The binder covered a patch on a DUF2283 domain-containing protein from Methanobacteriales. On one side of the patch, short helical stretches and a loop presented two lysines, an arginine, a proline and a tyrosine. On the other, two strands and the turn between them offered an isoleucine, a histidine and several polar side chains.

Target sequence: MILQFDEMENILIVTVIPIALRGGYVTMPVKADFEVDYKYDSKVDALFVHVKKDYEYDTSIELDNDIILDFDKKGVPVALELLNASRILKSPKYSLNVIRNIKMSIEVDEKSINLHLQMGVIIHNKNQTQSMDTFTSNDMGIPSIETELASA

Starting 68-residue minibinder: MNKEEEILVAFYFEEYVEENGLEPITEEMIEKFLDYVEKRAEEDGLGDDPDEEDVKKYLKEFLKEQQQ

Predicted structure:
């Protein structure tokens, strides 16, 4: 097993290279960590969370109604699109204009794609942490990866 | 009000403003409304738990005061 660190642009990427044992591969999860930013459009109640680096969009997977996860050509999650975001996050629209401490954990394995989202908002002058969990089947066969996306 | 009720009250205010074509909601206005609901609920002896009808009443009062 060989671990590689990519320190460019304050992003730690850990790539786990499969090592063949006794005529077969031991498949190890790939891990990726990226910094994100966000944009919220209150007129249409849409939240877009995306990695700060340039990426080449490849495909989108709808995890649930109005929850869309975008992948690059390497199968790395790079953006989350929420429609009806205030309802999904149980957060009034005004609180989504100033979101803090976004953290997304995305786990792709052979059977499923899982998302855990946490974020900070302020409602009535109180800091509150909102979270959402969702998953879908990995019908498209996205390669296994564990991704941590977070805001500064 | 508790966390969940404050969220519901804020949602109600936002929906009402949007459905009635009122001015865009500012953060300041919705925070003032949340303060108003707390104050009025205490004055009416409801403590931290005004019901939907109380919130509707307080909203109408609040909006009339903002027109002055």

The binder's first helix ran across both sides, while its second lay against the target's Y94 and H124. Every structure and binding change described here came from a computational model, and none was measured. Each mutant was built on the best design so far, called the baseline.

## Mutant 1: E18K and D35N

With E18K and D35N, predicted binding was far weaker, and no reliable pose emerged. Binder E18 had formed a salt bridge with target K93, and binder D35 a hydrogen bond with target H124. Removing two negative charges and placing a lysine opposite K93 probably spoiled the electrostatic match.

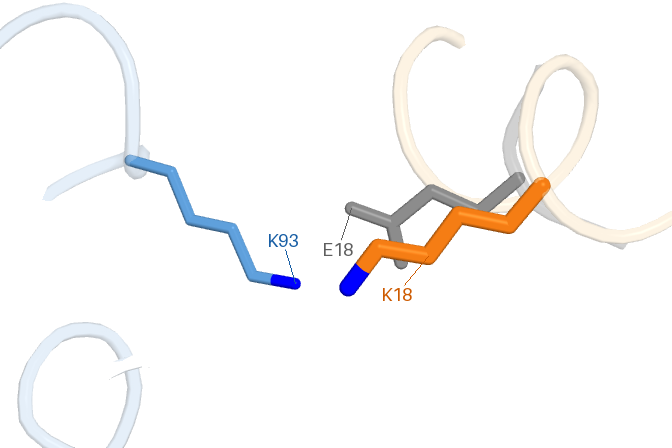
E18K near target K93, overlaid on the baseline pose, with the old side chain gray, the new one orange and target residues blue. Here and below, any dashes link polar atoms that lie close in one sampled model; the discussion ignores those that don't recur across predictions.

## Mutant 2: E15I and E18D

E15I with E18D ranked far lower and could not be placed confidently. The two glutamates had paired with target R87 and K93. Isoleucine cannot form a salt bridge, and aspartate keeps the charge but reaches less far, so both pairings may have suffered.

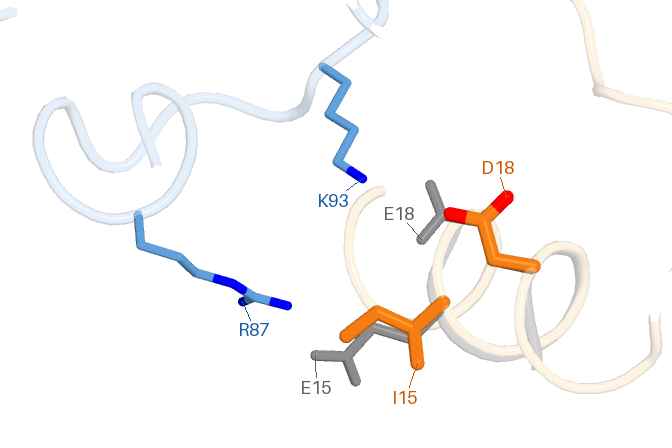
E15I and E18D overlaid on the baseline pose, with target R87 and K93.

## Mutant 3: I7L and F11Y

The pairing of I7L and F11Y was computed to be highly unfavorable, leaving the binding mode uncertain. Binder I7 had rested on target I123, and binder F11 against S86, R87 and the K90–P92 loop. A differently branched side chain or an added hydroxyl might have disturbed that fit, though the old contacts could not say which.

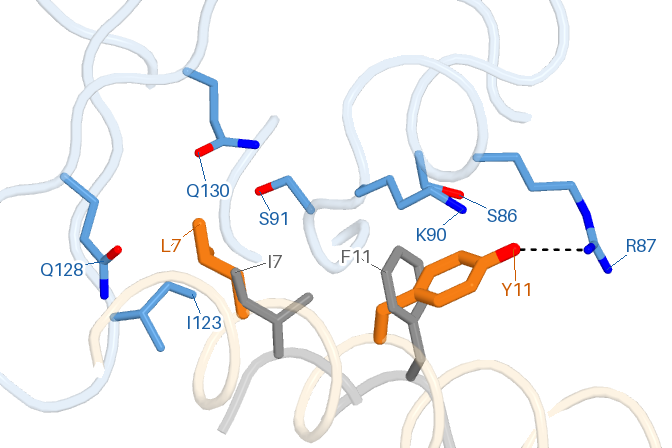
I7L and F11Y with target S86, R87, K90, S91 and I123.

## Mutant 4: K3L and F11W

K3L and F11W gave stronger predicted binding and became the baseline. Leucine kept the lysine's contact with target Q128 and added the hydrophobic I123. Tryptophan retained the phenylalanine's partners, and its ring NH allowed a hydrogen bond to the backbone of target S91.

Elsewhere, binder I7 reached target K90 and P92, and binder E31 gained a hydrogen bond to N125, while binder E6 lost its salt bridge to K126. Either edit could have driven the improvement.

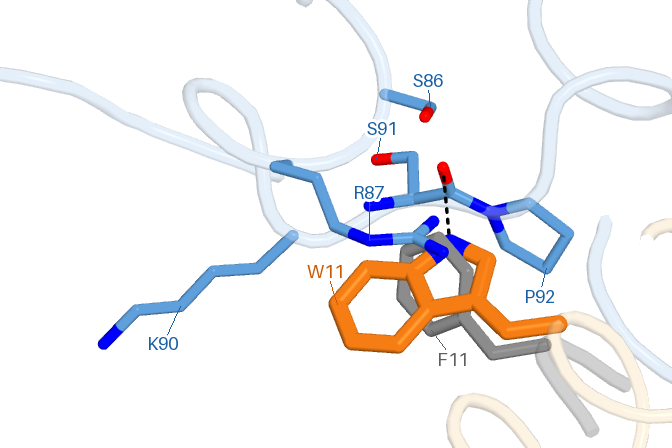
F11W beside target S86, R87 and the K90–P92 loop.

## Mutant 5: L3Q and E38S

L3Q plus E38S was inferior by the score. Glutamine hydrogen-bonded to target Q128 but gave up I123, suggesting that nonpolar packing was worth more here. Position 38 lost only a glancing contact with target H124, and binder E31 lost its bond to the N125 backbone.

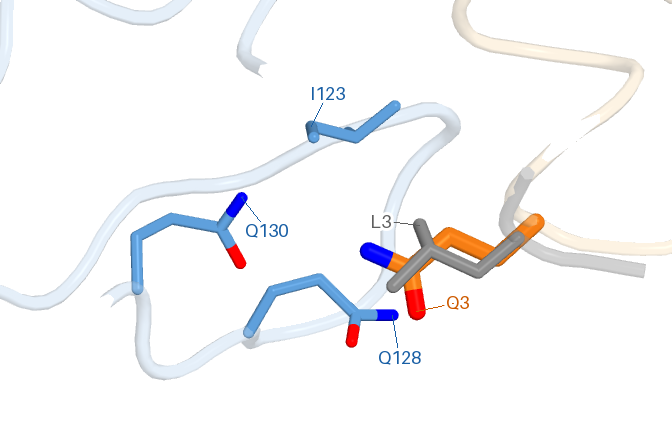
L3Q with target I123, Q128 and Q130.

## Mutant 6: E14D and E18V

Predicted binding fell sharply with E14D and E18V, and no dependable pose remained. Binder E14 had lain against target P92 and K93 while accepting hydrogen bonds from the backbone of K93 and Y94. Aspartate may have been too short to do this, and valine could not replace the salt bridge from position 18.

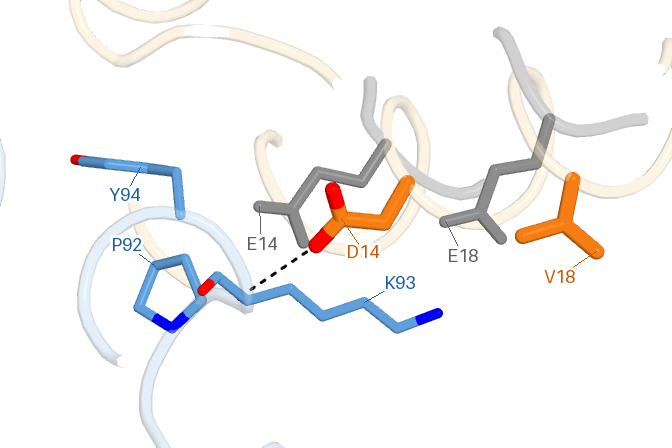
E14D and E18V with target P92, K93 and Y94.

## Mutant 7: E6D and L34I

E6D and L34I left the ranking essentially unchanged, and neither was kept. Both positions still touched target H124, and the aspartate preserved the glutamate's hydrogen bond. The histidine seemed to tolerate these modest changes in shape.

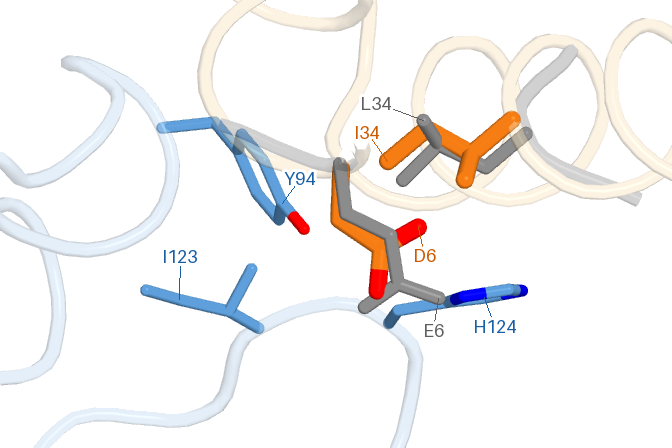
E6D and L34I with target Y94, I123 and H124.

## Mutant 8: L3V and E31Y

Combining L3V with E31Y ranked far below the baseline. Valine still reached target I123 and Q128. Tyrosine kept the bonds to the backbone of target H124 and N125 but lost the glutamate's other hydrogen bonds, to Y94 and N125. Binder W11 also slipped off target S86, hinting that the bulky ring had shifted the fit.

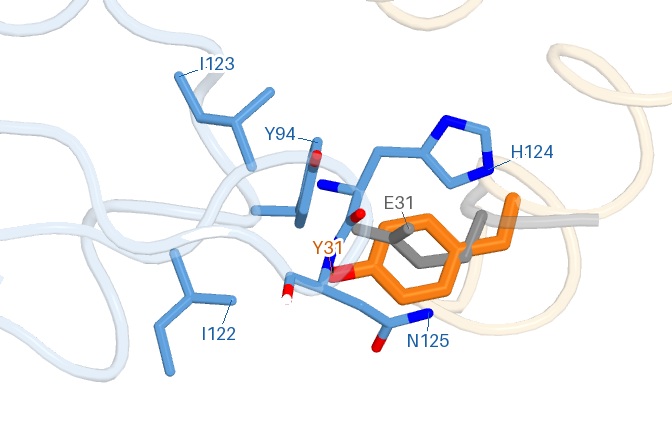
E31Y among target Y94, H124 and N125.

## Mutant 9: E6N and E31Y

E6N with E31Y was also computed to be strongly unfavorable. Asparagine maintained position 6's contacts with target H124, while the tyrosine lay against Y94, H124 and N125 with no hydrogen bonds. As the edit common to two large losses, E31Y was the likelier cause.

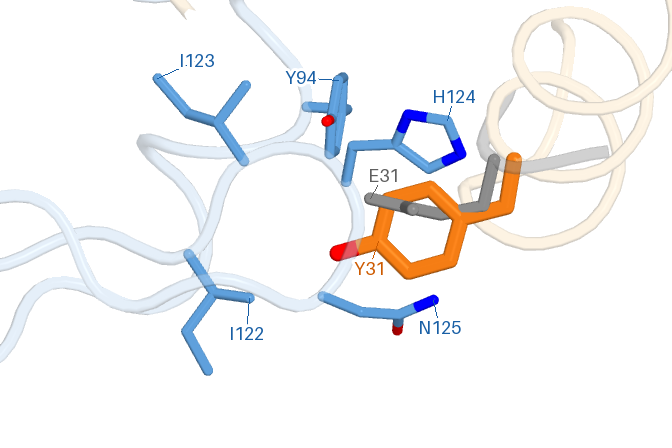
E31Y beside target Y94 and the I122–N125 segment.

## Mutant 10: E6L and A10F

For E6L and A10F, predicted binding was much weaker, with no trustworthy pose. Leucine could not supply the hydrogen bond to target H124. Binder A10 had sat directly against target P92, where a phenyl ring probably had too little room.

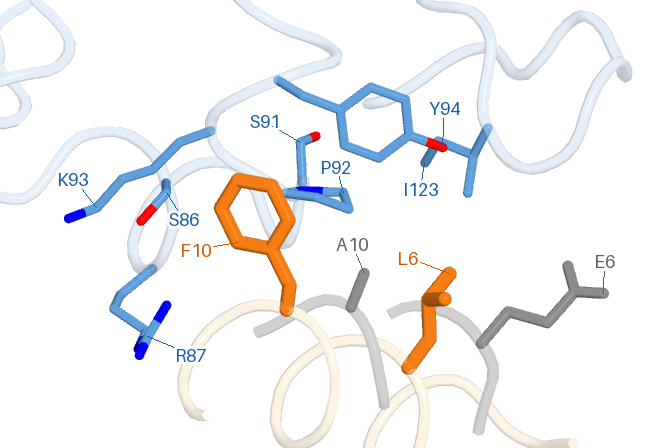
E6L and A10F overlaid on the baseline pose, with target residues including P92 and I123.

## Mutant 11: V17A and E31V

V17A and E31V ranked higher, and both were carried forward. Position 17 had no lasting target contact before or after. Valine at 31 shed all the glutamate's hydrogen bonds and touched only target H124, so the contacts did not explain the gain. One possibility is that those bonds had not repaid the cost of pulling a charged group away from water.

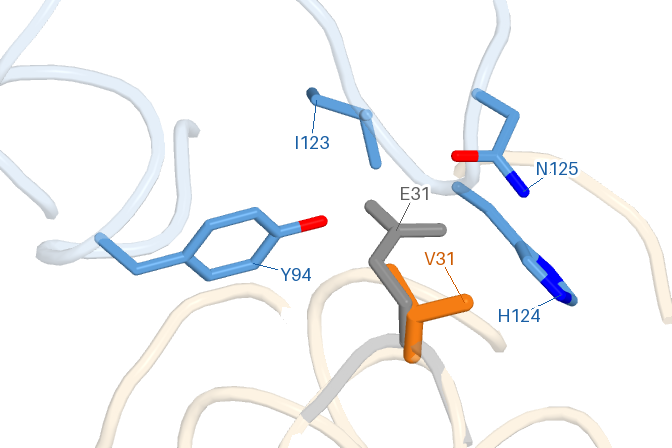
E31V with target Y94, H124 and N125.

## Mutant 12: W11F and V31D

W11F together with V31D proved inferior by the score. Phenylalanine covered the same target residues, plus P92, but could not bond to the S91 backbone. Aspartate touched target H124 as valine had, bringing a charge without a new hydrogen bond. Either change could have been costly.

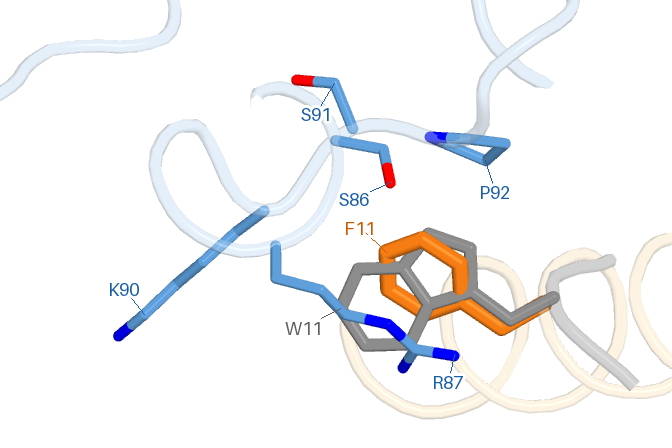
W11F with target S86, R87, K90, S91 and P92.

## Mutant 13: E14K and E38D

The E14K and E38D mutant ranked far lower and lacked a convincing pose. Binder E38 had only grazed target H124, which pointed toward position 14. Lysine cannot accept hydrogen bonds from the target backbone, and it would bring a positive charge close to K93.

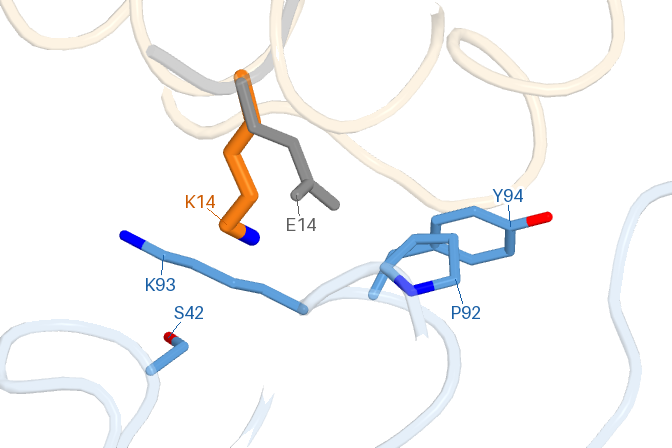
E14K overlaid on the baseline pose, with target S42, P92, K93 and Y94.

## Mutant 14: E6D and E14R

E6D and E14R weakened predicted binding severely, and the pose was again unresolved. Since E6D had kept its hold on target H124 in mutant 7, the arginine was the main suspect. Like lysine, it offers hydrogen bond donors where the backbone of target K93 and Y94 calls for an acceptor.

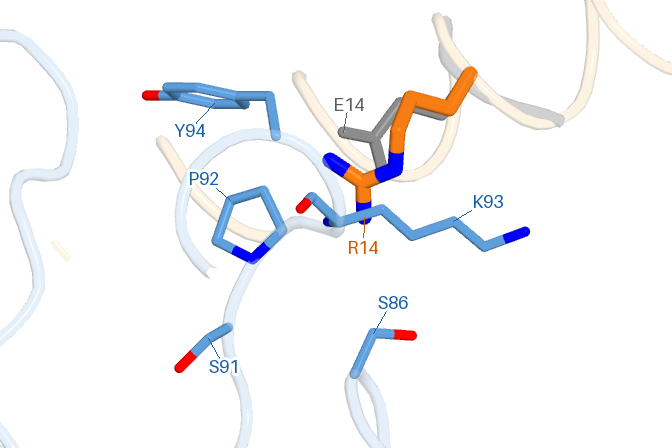
E14R overlaid on the baseline pose, near target P92, K93 and Y94.

## Mutant 15: E6D and I30V

E6D paired with I30V was computed to be favorable and became the new baseline. Each side chain lost one carbon yet kept its partner, with D6 bonding to target H124 and V30 resting on target Y94. Binder I7 lost touch with target P92. These contacts gave no clear reason for the gain.

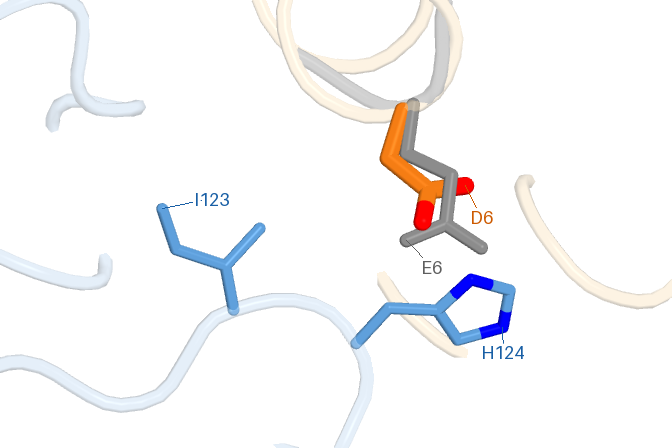
E6D with target I123 and H124.

## Mutant 16: E18Y and V31K

With E18Y and V31K, the design ranked much lower. Tyrosine lost the salt bridge to target K93 and found no stable replacement. Lysine left target H124 and only brushed Y94 and N125, so each edit gave up a contact for little in return.

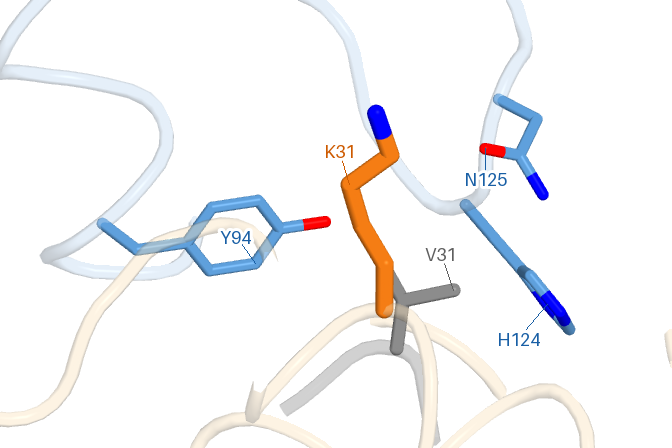
V31K near target Y94, H124 and N125.

## Mutant 17: I7P and L34Q

I7P and L34Q were far inferior by the score. Proline kept target K90 but traded I123 for S91 and P92. Binder L3 lost both its partners, and binder D6 its hydrogen bond to H124, consistent with proline distorting the first helix. Glutamine stayed on target H124 and added a hydrogen bond to Y94, evidently too little to compensate.

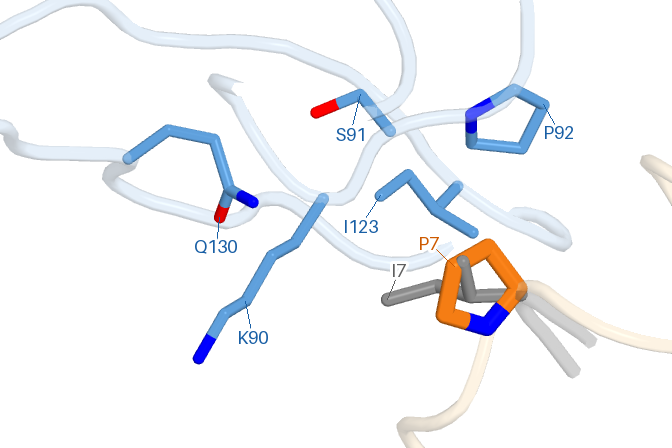
I7P with target K90, S91, P92 and I123.

## Mutant 18: A10F and E18Y

Predicted binding dropped steeply for A10F with E18Y, which yielded no credible pose. Each edit had already appeared in a large loss. Crowding at target P92 and removal of the K93 salt bridge could both have contributed.

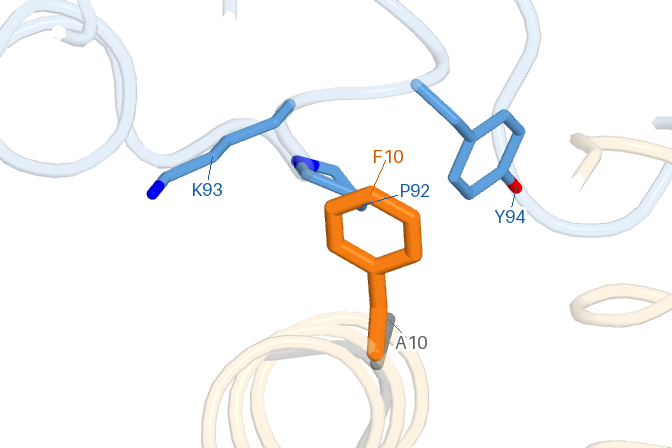
A10F overlaid on the baseline pose, with target P92, K93 and Y94.

## Mutant 19: E15D and E27D

E15D and E27D ranked about level with the baseline and were not adopted. The shorter acids still formed the salt bridge to target R87 and the contact with Y94, respectively, and binder I7 regained target P92. Side-chain length appeared to matter little for this pair.

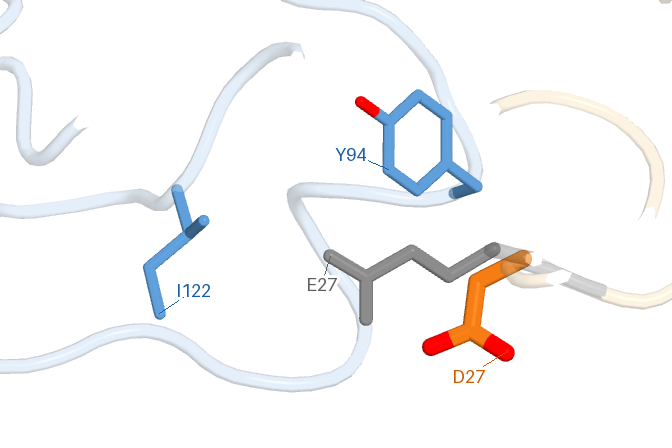
E27D with target Y94 and I122.

## The final design

Mutant 15 was the best overall, carrying K3L, E6D, F11W, V17A, I30V and E31V. It ranked far above the starting design, with a confidently predicted interface.

Final sequence: MNLEEDILVAWYFEEYAEENGLEPITEEMVVKFLDYVEKRAEEDGLGDDPDEEDVKKYLKEFLKEQQQ

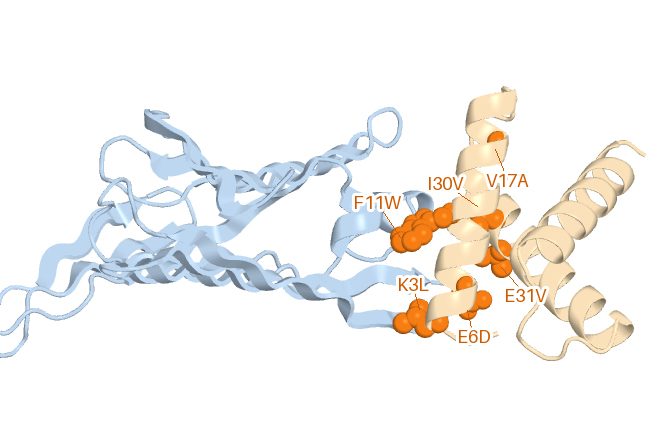
The final complex, with the target pale blue, the binder pale orange and side chains changed from the start shown as orange spheres.

## What this target wants

Because edits came in pairs, preferences at single positions remained inferences. On the binder's first helix, the predictions favored glutamate at 14 for the backbone of target K93 and Y94, glutamate at 18 for K93, and either acid at 15 for R87. They also favored tryptophan at 11 for the S91 backbone and its surroundings, a small alanine at 10 against P92, and leucine at 3 and isoleucine at 7 over I123.

Around target H124, the predictions favored hydrogen-bonding acids at binder positions 6 and 35, with valine at 31 and leucine or isoleucine at 34. Target Y94 was suited by valine at 30 and either acid at 27.

The computed results argued against replacing binder E14 or E18, especially with positive charges, and against a large ring at 10, proline at 7, or tyrosine or lysine at 31.